# A minibinder against a dinitrogenase cofactor biosynthesis domain

The target is a dinitrogenase iron-molybdenum cofactor biosynthesis domain-containing protein from Methanobacteriales, and the sequence used may cover just one domain.

Target sequence: MTIIGIPTLDKRGLLADISMHFGKTPYFTLIKYEDNEIKDIEVIEIFGKHSGGSKTPAEIIMNSKADILICGNLGSKAVSMLSDGEMEIFSGASGKVKDVLKEWKVGNLTVADENSCNENDC

Starting binder, 63 residues: QNITLPLYNGTYRVDEAKDTVYYTIDGKELSGSTDDPNFFFDGDYLIVIEDQPPPRYYRLRRQ

Modelled complex:
Amino acid sequence: MTIIGIPTLDKRGLLADISMHFGKTPYFTLIKYEDNEIKDIEVIEIFGKHSGGSKTPAEIIMNSKADILICGNLGSKAVSMLSDGEMEIFSGASGKVKDVLKEWKVGNLTVADENSCNENDC
Amino acid sequence: QNITLPLYNGTYRVDEAKDTVYYTIDGKELSGSTDDPNFFFDGDYLIVIEDQPPPRYYRLRRQ
Repeated sequence: MTIIGIPTLDKRGLLADISMHFGKTPYFTLIKYEDNEIKDIEVIEIFGKHSGGSKTPAEIIMNSKADILICGNLGSKAVSMLSDGEMEIFSGASGKVKDVLKEWKVGNLTVADENSCNENDC
Repeated sequence: QNITLPLYNGTYRVDEAKDTVYYTIDGKELSGSTDDPNFFFDGDYLIVIEDQPPPRYYRLRRQ
């Protein structure tokens, strides 16, 4: 059983667009796979400090049961925090959750490392 | 808190000669092109997406 976390811009599930700004993502979409089947789709809403939230996206996904994180860009600070966990991180994703899941299944996504953050959004 | 998006059950079959999926939802038989952007093939299952607020997801088992 594998739980995949994906930062997303809304709560539409498979139709949700990937958030390209991990540190300010409004949602995580969680996809539970068992073997080759999607068993559950869950969404975590993330409230920023202006909306009464107290936890960062990194803290929220680390406290989830996600085994895998798939994201577009990931800052070096977030990589550092997340690397303390057992979560596998893939970067370079874009589009909708459904598109990202297909790319992940065929092995087209890159495992994230410190080189994943070369610039500004770190 | 976590929001669970329901996955409703159903069945499907494919007519490869016509590039058409026939599927049953709530006792009604429907059809669509195999390249419909609202069809997500995932192993032996097909997820049909009804894009309405909120969207509905049907996880269809192959017959």

The site on the target spans strand residues Y33 and E37 to E45, loop residues K11 to L15 and N36, and a helical face bearing K98, L101, K102 and K105. All structures and outcomes here are computed, and none has been checked by experiment. Each variant is built on and compared with the reference, the best design up to that point, which is initially the starting binder.

## The binder sheet and the target's strand

I3L+G43W+R59Y gives much lower predicted affinity. In the reference, binder I3 pairs its backbone with target V43, and G43 grazes target N36 and K105. Binder R59 forms a salt bridge with target E37 and a hydrogen bond to the I38 backbone, despite the like charge of K39 nearby. The variant has no reliable modelled pose, and the loss cannot be assigned to any one substitution.

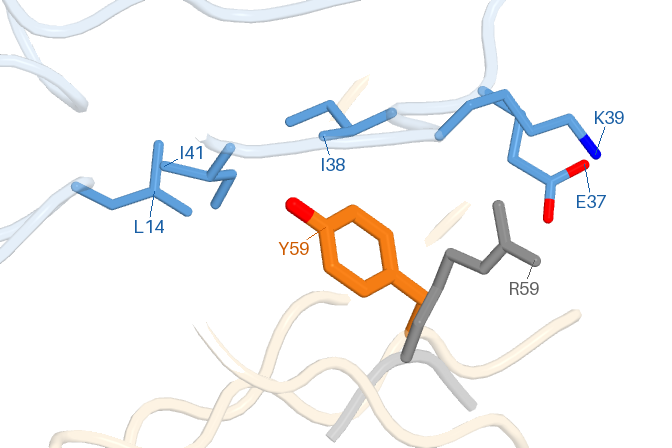
R59Y near target L14, E37, I38, K39 and I41, with the old side chain gray, the new one orange and target residues blue, as in all close-ups. In every panel, a dashed line is a polar contact in that particular model; some don't hold up in repeat predictions, and the text doesn't count them.

E50D leaves predicted affinity about the same. Neither acid makes a lasting target contact from binder strand 6, and a new contact between binder P55 and target L15 brings no evident benefit. The starting binder remains the reference.

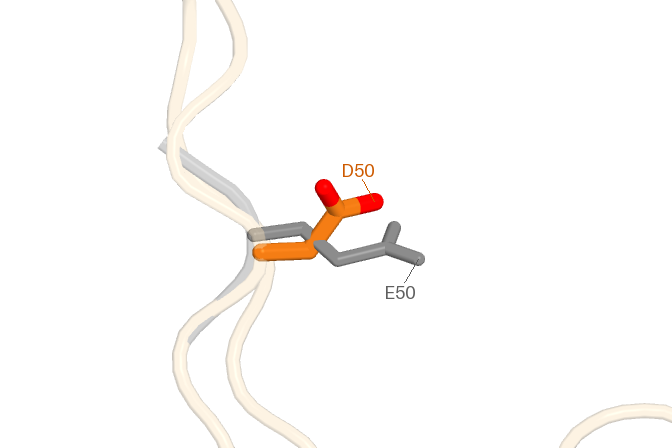
E50D, with no target residue close enough to draw.

With D42S, predicted affinity is higher, and this variant becomes the reference. Binder D42, on strand 5, had hydrogen bonds to target Y33 and the I38 backbone and a salt bridge with K105. Serine gives up Y33 and K105 and bonds to the backbones of N36 and I38. Binder G43 now pairs with target N36, F40 reaches I38 and I49 reaches L14, while binder L7 leaves I38 and K39. The smaller side chain may let the two backbones settle closer together.

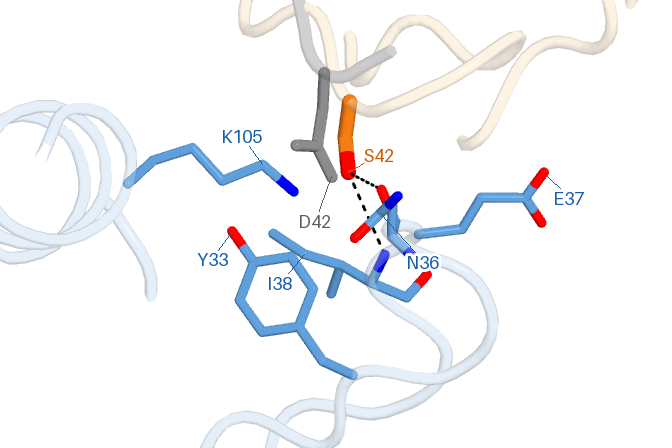
D42S beside target Y33, N36, E37, I38 and K105.

R59I on this serine background lowers predicted affinity sharply. Isoleucine can supply neither the salt bridge to target E37 nor the hydrogen bond to the I38 backbone, and the model finds no convincing placement for the binder. This reference appears to depend on the arginine.

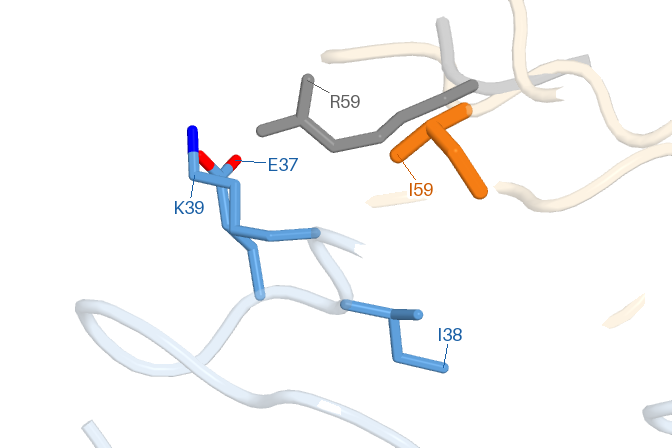
R59I beside target E37, I38 and K39.

S42D+P53D+R59I raises predicted affinity and becomes the new reference. Binder D42 trades the serine's backbone bonds for target Y33 and K105 again. I59 only brushes target E37 and I38, and binder position 53 has no stable contact before or after. Binder N9 gains a hydrogen bond to target E37, L7 meets D40, and F40 shifts from I38 and L101 toward L14, while binder P37 loses its bond to K98.

The same R59I that was costly alone is thus accommodated here. Restored anchoring by D42 could compensate, but its contribution is not separated from that of D53.

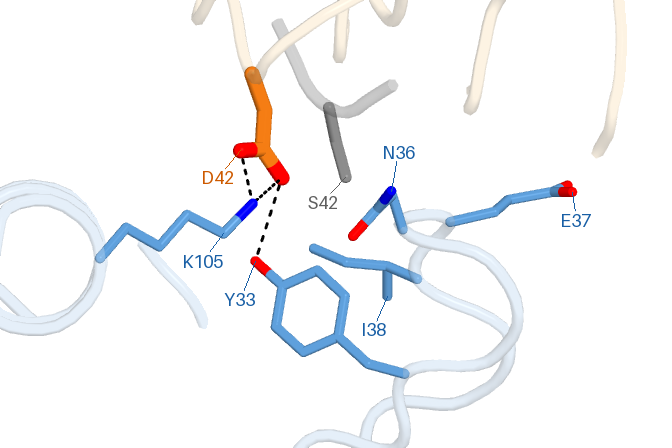
S42D among target Y33, N36, E37, I38 and K105.

## The amino-terminal segment and the periphery

I3M makes no appreciable difference to predicted affinity. Methionine keeps the backbone pairing with target V43 and adds side-chain contact with K11. The main chain probably does the useful work at this position, and I3 stays.

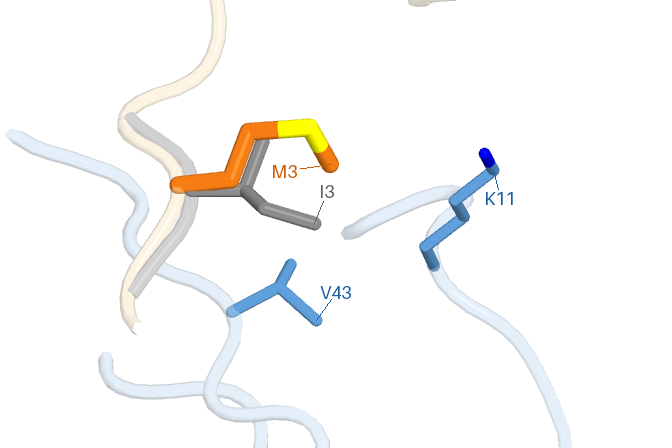
I3M with target K11 and V43.

Predicted affinity is much lower for L5D. Binder L5, in a loop, pairs its backbone with target I41 and rests against I41 and V43. Aspartate loses these contacts and lies near the like-charged target D40. The pose shifts, breaking the bonds from binder I3 to target V43 and from N9 to E37, although P37 and F40 regain contacts with the target helix. Disrupted strand pairing combined with repulsion is a plausible cause.

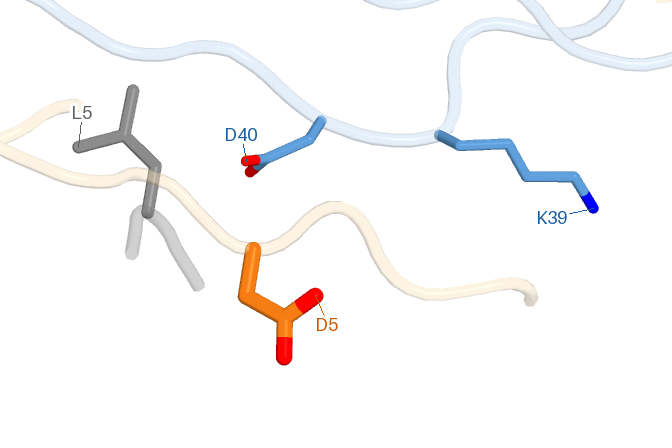
L5D near target K39 and D40, with the old binder superimposed on the new pose.

E29D is neutral for predicted affinity and is not kept. This position on binder strand 4 has no persistent target contact with either side chain.

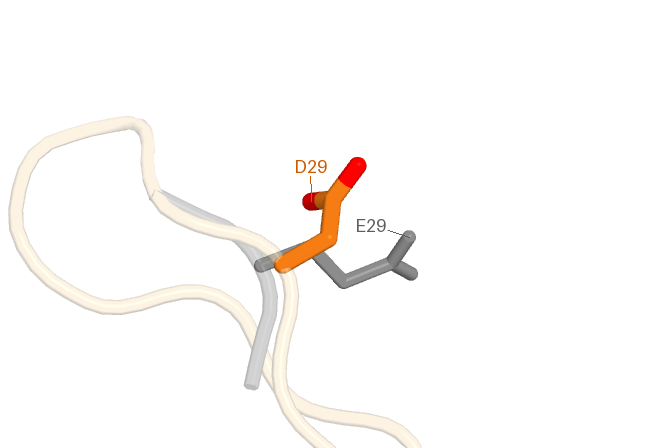
E29D, which has no target residue within drawing range.

For Q1H, predicted affinity is essentially unchanged. Binder Q1 leans against target H50, whereas histidine makes a backbone hydrogen bond with target E45. The exchange at the chain's tip brings no net gain, so Q1 stays.

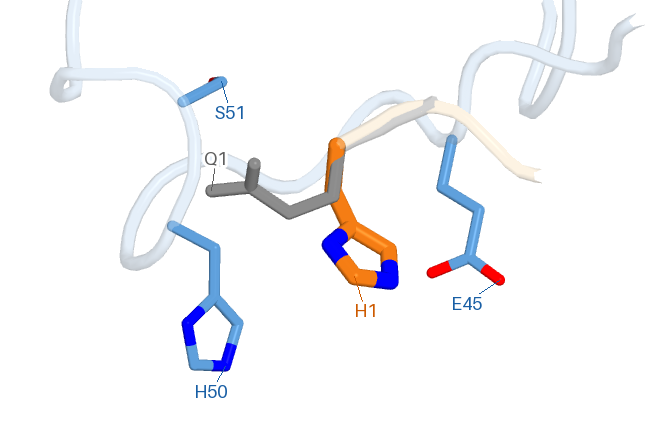
Q1H near target E45, H50 and S51.

L5K also leaves predicted affinity about level. Like aspartate, lysine loses the contacts with target I41 and V43, but it forms a salt bridge with D40. The strand pairing slips so that binder N2 takes over from I3 opposite target V43, and binder N9 releases E37. Attraction to D40 may offset this rearrangement where aspartate would be repelled. The reference keeps L5.

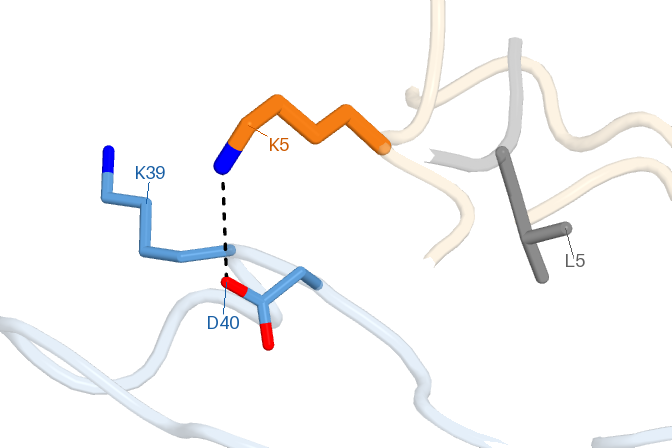
L5K near target K39 and D40, with the old binder overlaid on the new pose.

## Side chains across the binder sheet

D42Y+I49L+I59V produces a large drop in predicted affinity. Binder Y42 still hydrogen-bonds to target Y33 and lies against Y33 and K102, but cannot form the K105 salt bridge. L49 retains target L15 and loses L14, and V59 only skims I38. Binder F40 also leaves target L14, and a new salt bridge from D53 to target K11 does not make up the difference. Lost charge pairing and thinner hydrophobic coverage may both contribute.

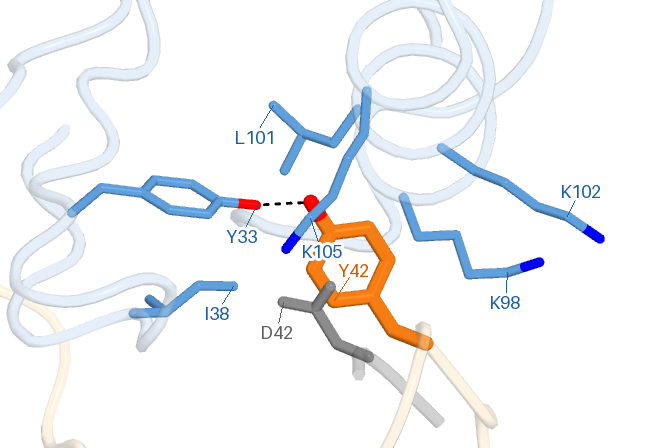
D42Y amid target Y33, I38, K98, L101, K102 and K105.

With L5I+L7F+Y45N, predicted affinity is far lower. Binder I5 preserves the leucine's contacts, and F7 moves from target D40 onto I38, K39 and I41. Binder Y45 had covered target N36 and E37 and hydrogen-bonded to E37, which the shorter asparagine scarcely reaches. The bonds from binder N9 to E37 and from D42 to Y33 also disappear. Weaker engagement of E37 is a reasonable suspect, though no substitution is isolated.

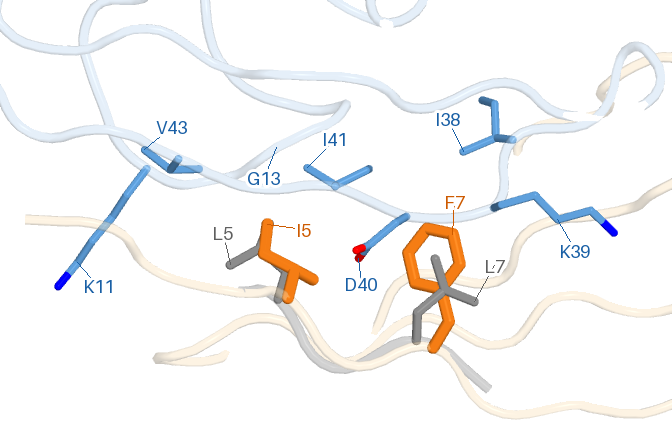
L5I and L7F with target K11, G13, I38, K39, D40, I41 and V43.

L5M holds predicted affinity steady and is not adopted. Methionine reproduces the backbone bond to target I41 and the nonpolar contacts with I41 and V43, as suits a hydrophobic side chain of similar size.

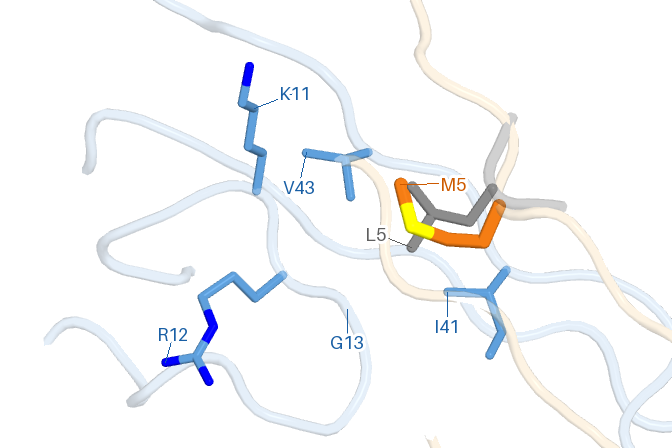
L5M with target K11, R12, G13, I41 and V43.

I59N lowers predicted affinity. Where isoleucine made only glancing contact, asparagine hydrogen-bonds to target E37 and the I38 backbone. Meanwhile binder N9 loses E37, L7 moves from target D40 to I38, and F40 moves from L14 to L101. The new bonds may not repay the cost of desolvating an amide and adjusting the interface, but the contacts alone do not settle this.

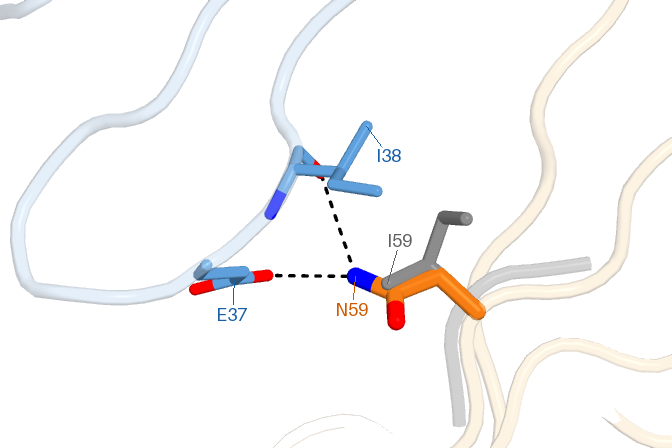
I59N beside target E37 and I38.

## The strand edge and the helical face

Q1R+N2D+F40D has much lower predicted affinity. In the reference, binder Q1 touches target H50, N2 hydrogen-bonds to E42 and lies against I44, and F40 sits against L14 and K98. The variant cannot be placed with confidence. Putting an acid by target E42 and replacing an interface ring with a charge could each be harmful, and this variant cannot distinguish them.

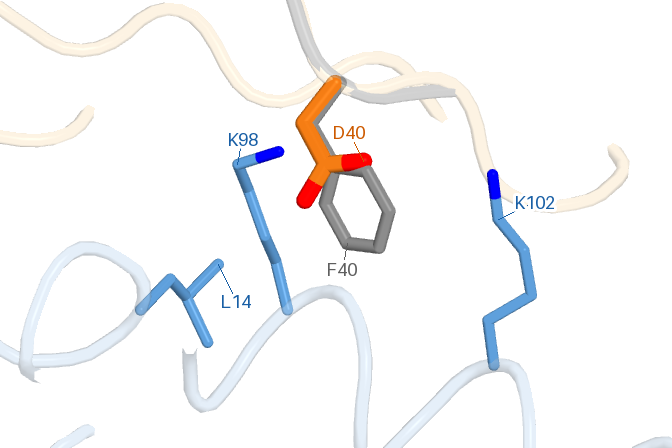
F40D near target L14, K98 and K102, with the variant superimposed on the earlier design's pose.

T4M has little effect on predicted affinity. Binder T4 sits at the fringe of target D40, I41 and E42, and methionine makes fuller contact with the two acids. A nonpolar chain probably gains little from such a polar surface, and T4 stays.

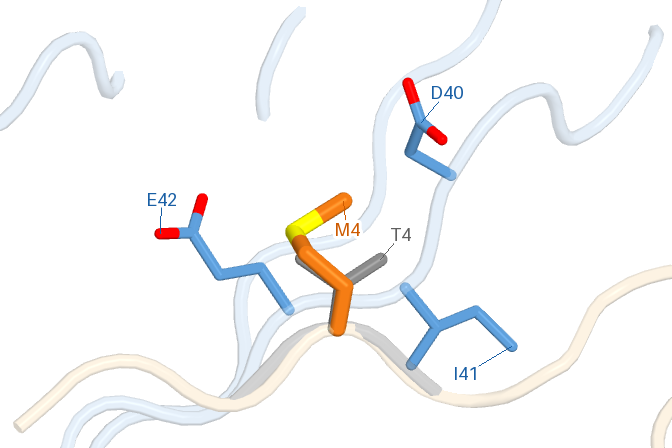
T4M alongside target D40, I41 and E42.

Predicted affinity falls steeply with Y45F+D51E+I59M. Binder F45 still covers target N36 and E37 but lacks the hydroxyl that bonded to E37. E51 keeps target L15 and loses the salt bridge that D51 made with R12. M59 fits more closely against target E37 and I38, and binder R61 gains a salt bridge with E37, while D42 loses its bond to Y33. These conservative-looking substitutions may together upset precisely placed polar contacts.

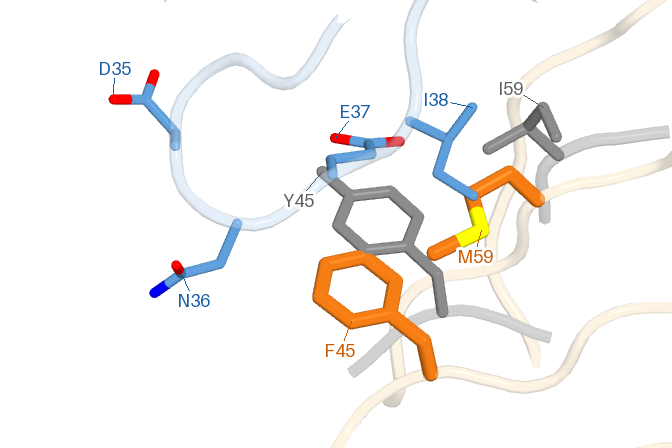
Y45F and I59M near target D35, N36, E37 and I38.

L5A gives higher predicted affinity and becomes the reference. Alanine retains the backbone bond to target I41 while giving up the leucine's side-chain contacts with I41 and V43. Binder F40 regains target L101 and D53 forms a salt bridge with K11, although I47 leaves L14 and Y57 loses its bond to the R12 backbone. A small side chain may let the binder seat better without disturbing the strand pairing.

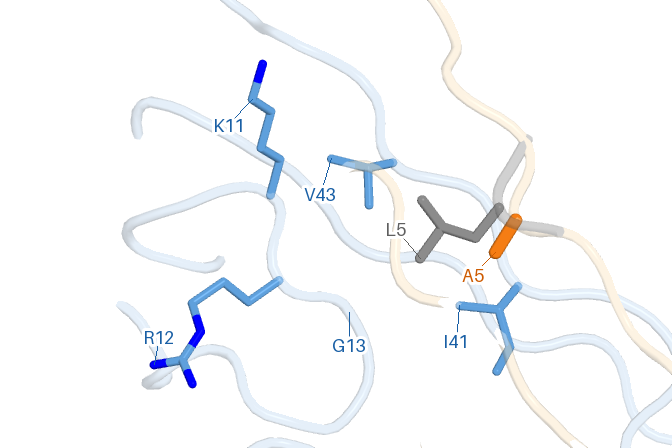
L5A with target K11, R12, G13, I41 and V43.

F40S sends predicted affinity far lower. The binder's phenyl ring lies against target L101 and the side chains of K98 and K102, and with serine no dependable pose emerges. This single substitution suggests that the ring's nonpolar bulk anchors the binder on the helix. F40 is retained.

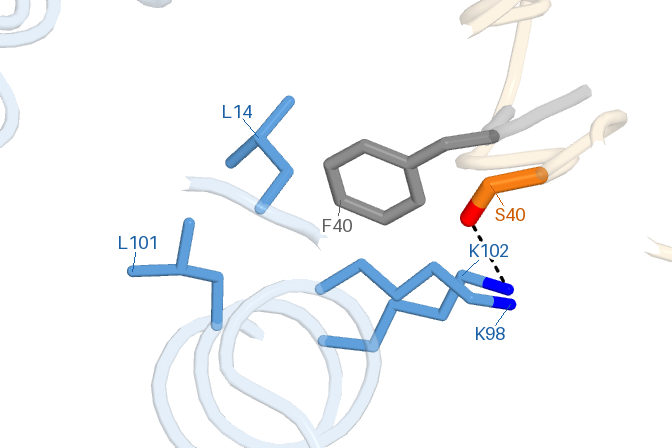
F40S near target L14, K98, L101 and K102.

## What the target wants

The best design overall carries L5A+P53D+R59I, with position 42 back at its original aspartate. Its modelled interface is confident, and its predicted affinity is much higher than that of the starting binder.

Final binder: QNITAPLYNGTYRVDEAKDTVYYTIDGKELSGSTDDPNFFFDGDYLIVIEDQDPPRYYILRRQ

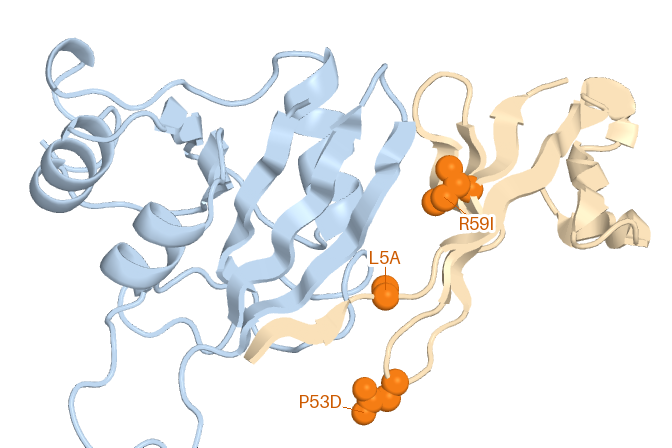
The final complex, with the target pale blue, the binder pale orange and side chains that differ from the start shown as orange spheres.

The predictions favor backbone pairing of binder positions 1, 3 and 5 with target E45, V43 and I41. Alanine does best of the residues tried at binder position 5, leucine and methionine are acceptable, and aspartate should be avoided. Against the helix at target K98, L101 and K102, they favor a large nonpolar residue such as binder F40 over a small polar one. Binder I47, I49 and Y57 provide further hydrophobic cover for target I38, L14 and L15.

Around this core, the favored design pairs binder acids with target bases: D42 with K105, D51 with R12 and D53 with K11. Binder Y45 and N9 donate hydrogen bonds to target E37. Support for these individual contacts is less direct, since they change only alongside others, and serine also works at position 42 when R59 is present. Position 59 depends on its context, with arginine preferred over isoleucine alongside S42, and isoleucine over asparagine alongside D42 and D53.

The predictions give little reason to enlarge binder positions 3 and 4 or to swap acids at 29 and 50. They argue against shrinking F40 to a polar residue, and for caution with combinations that strip polar contacts from binder positions 42, 45 and 51, even when new contacts appear elsewhere.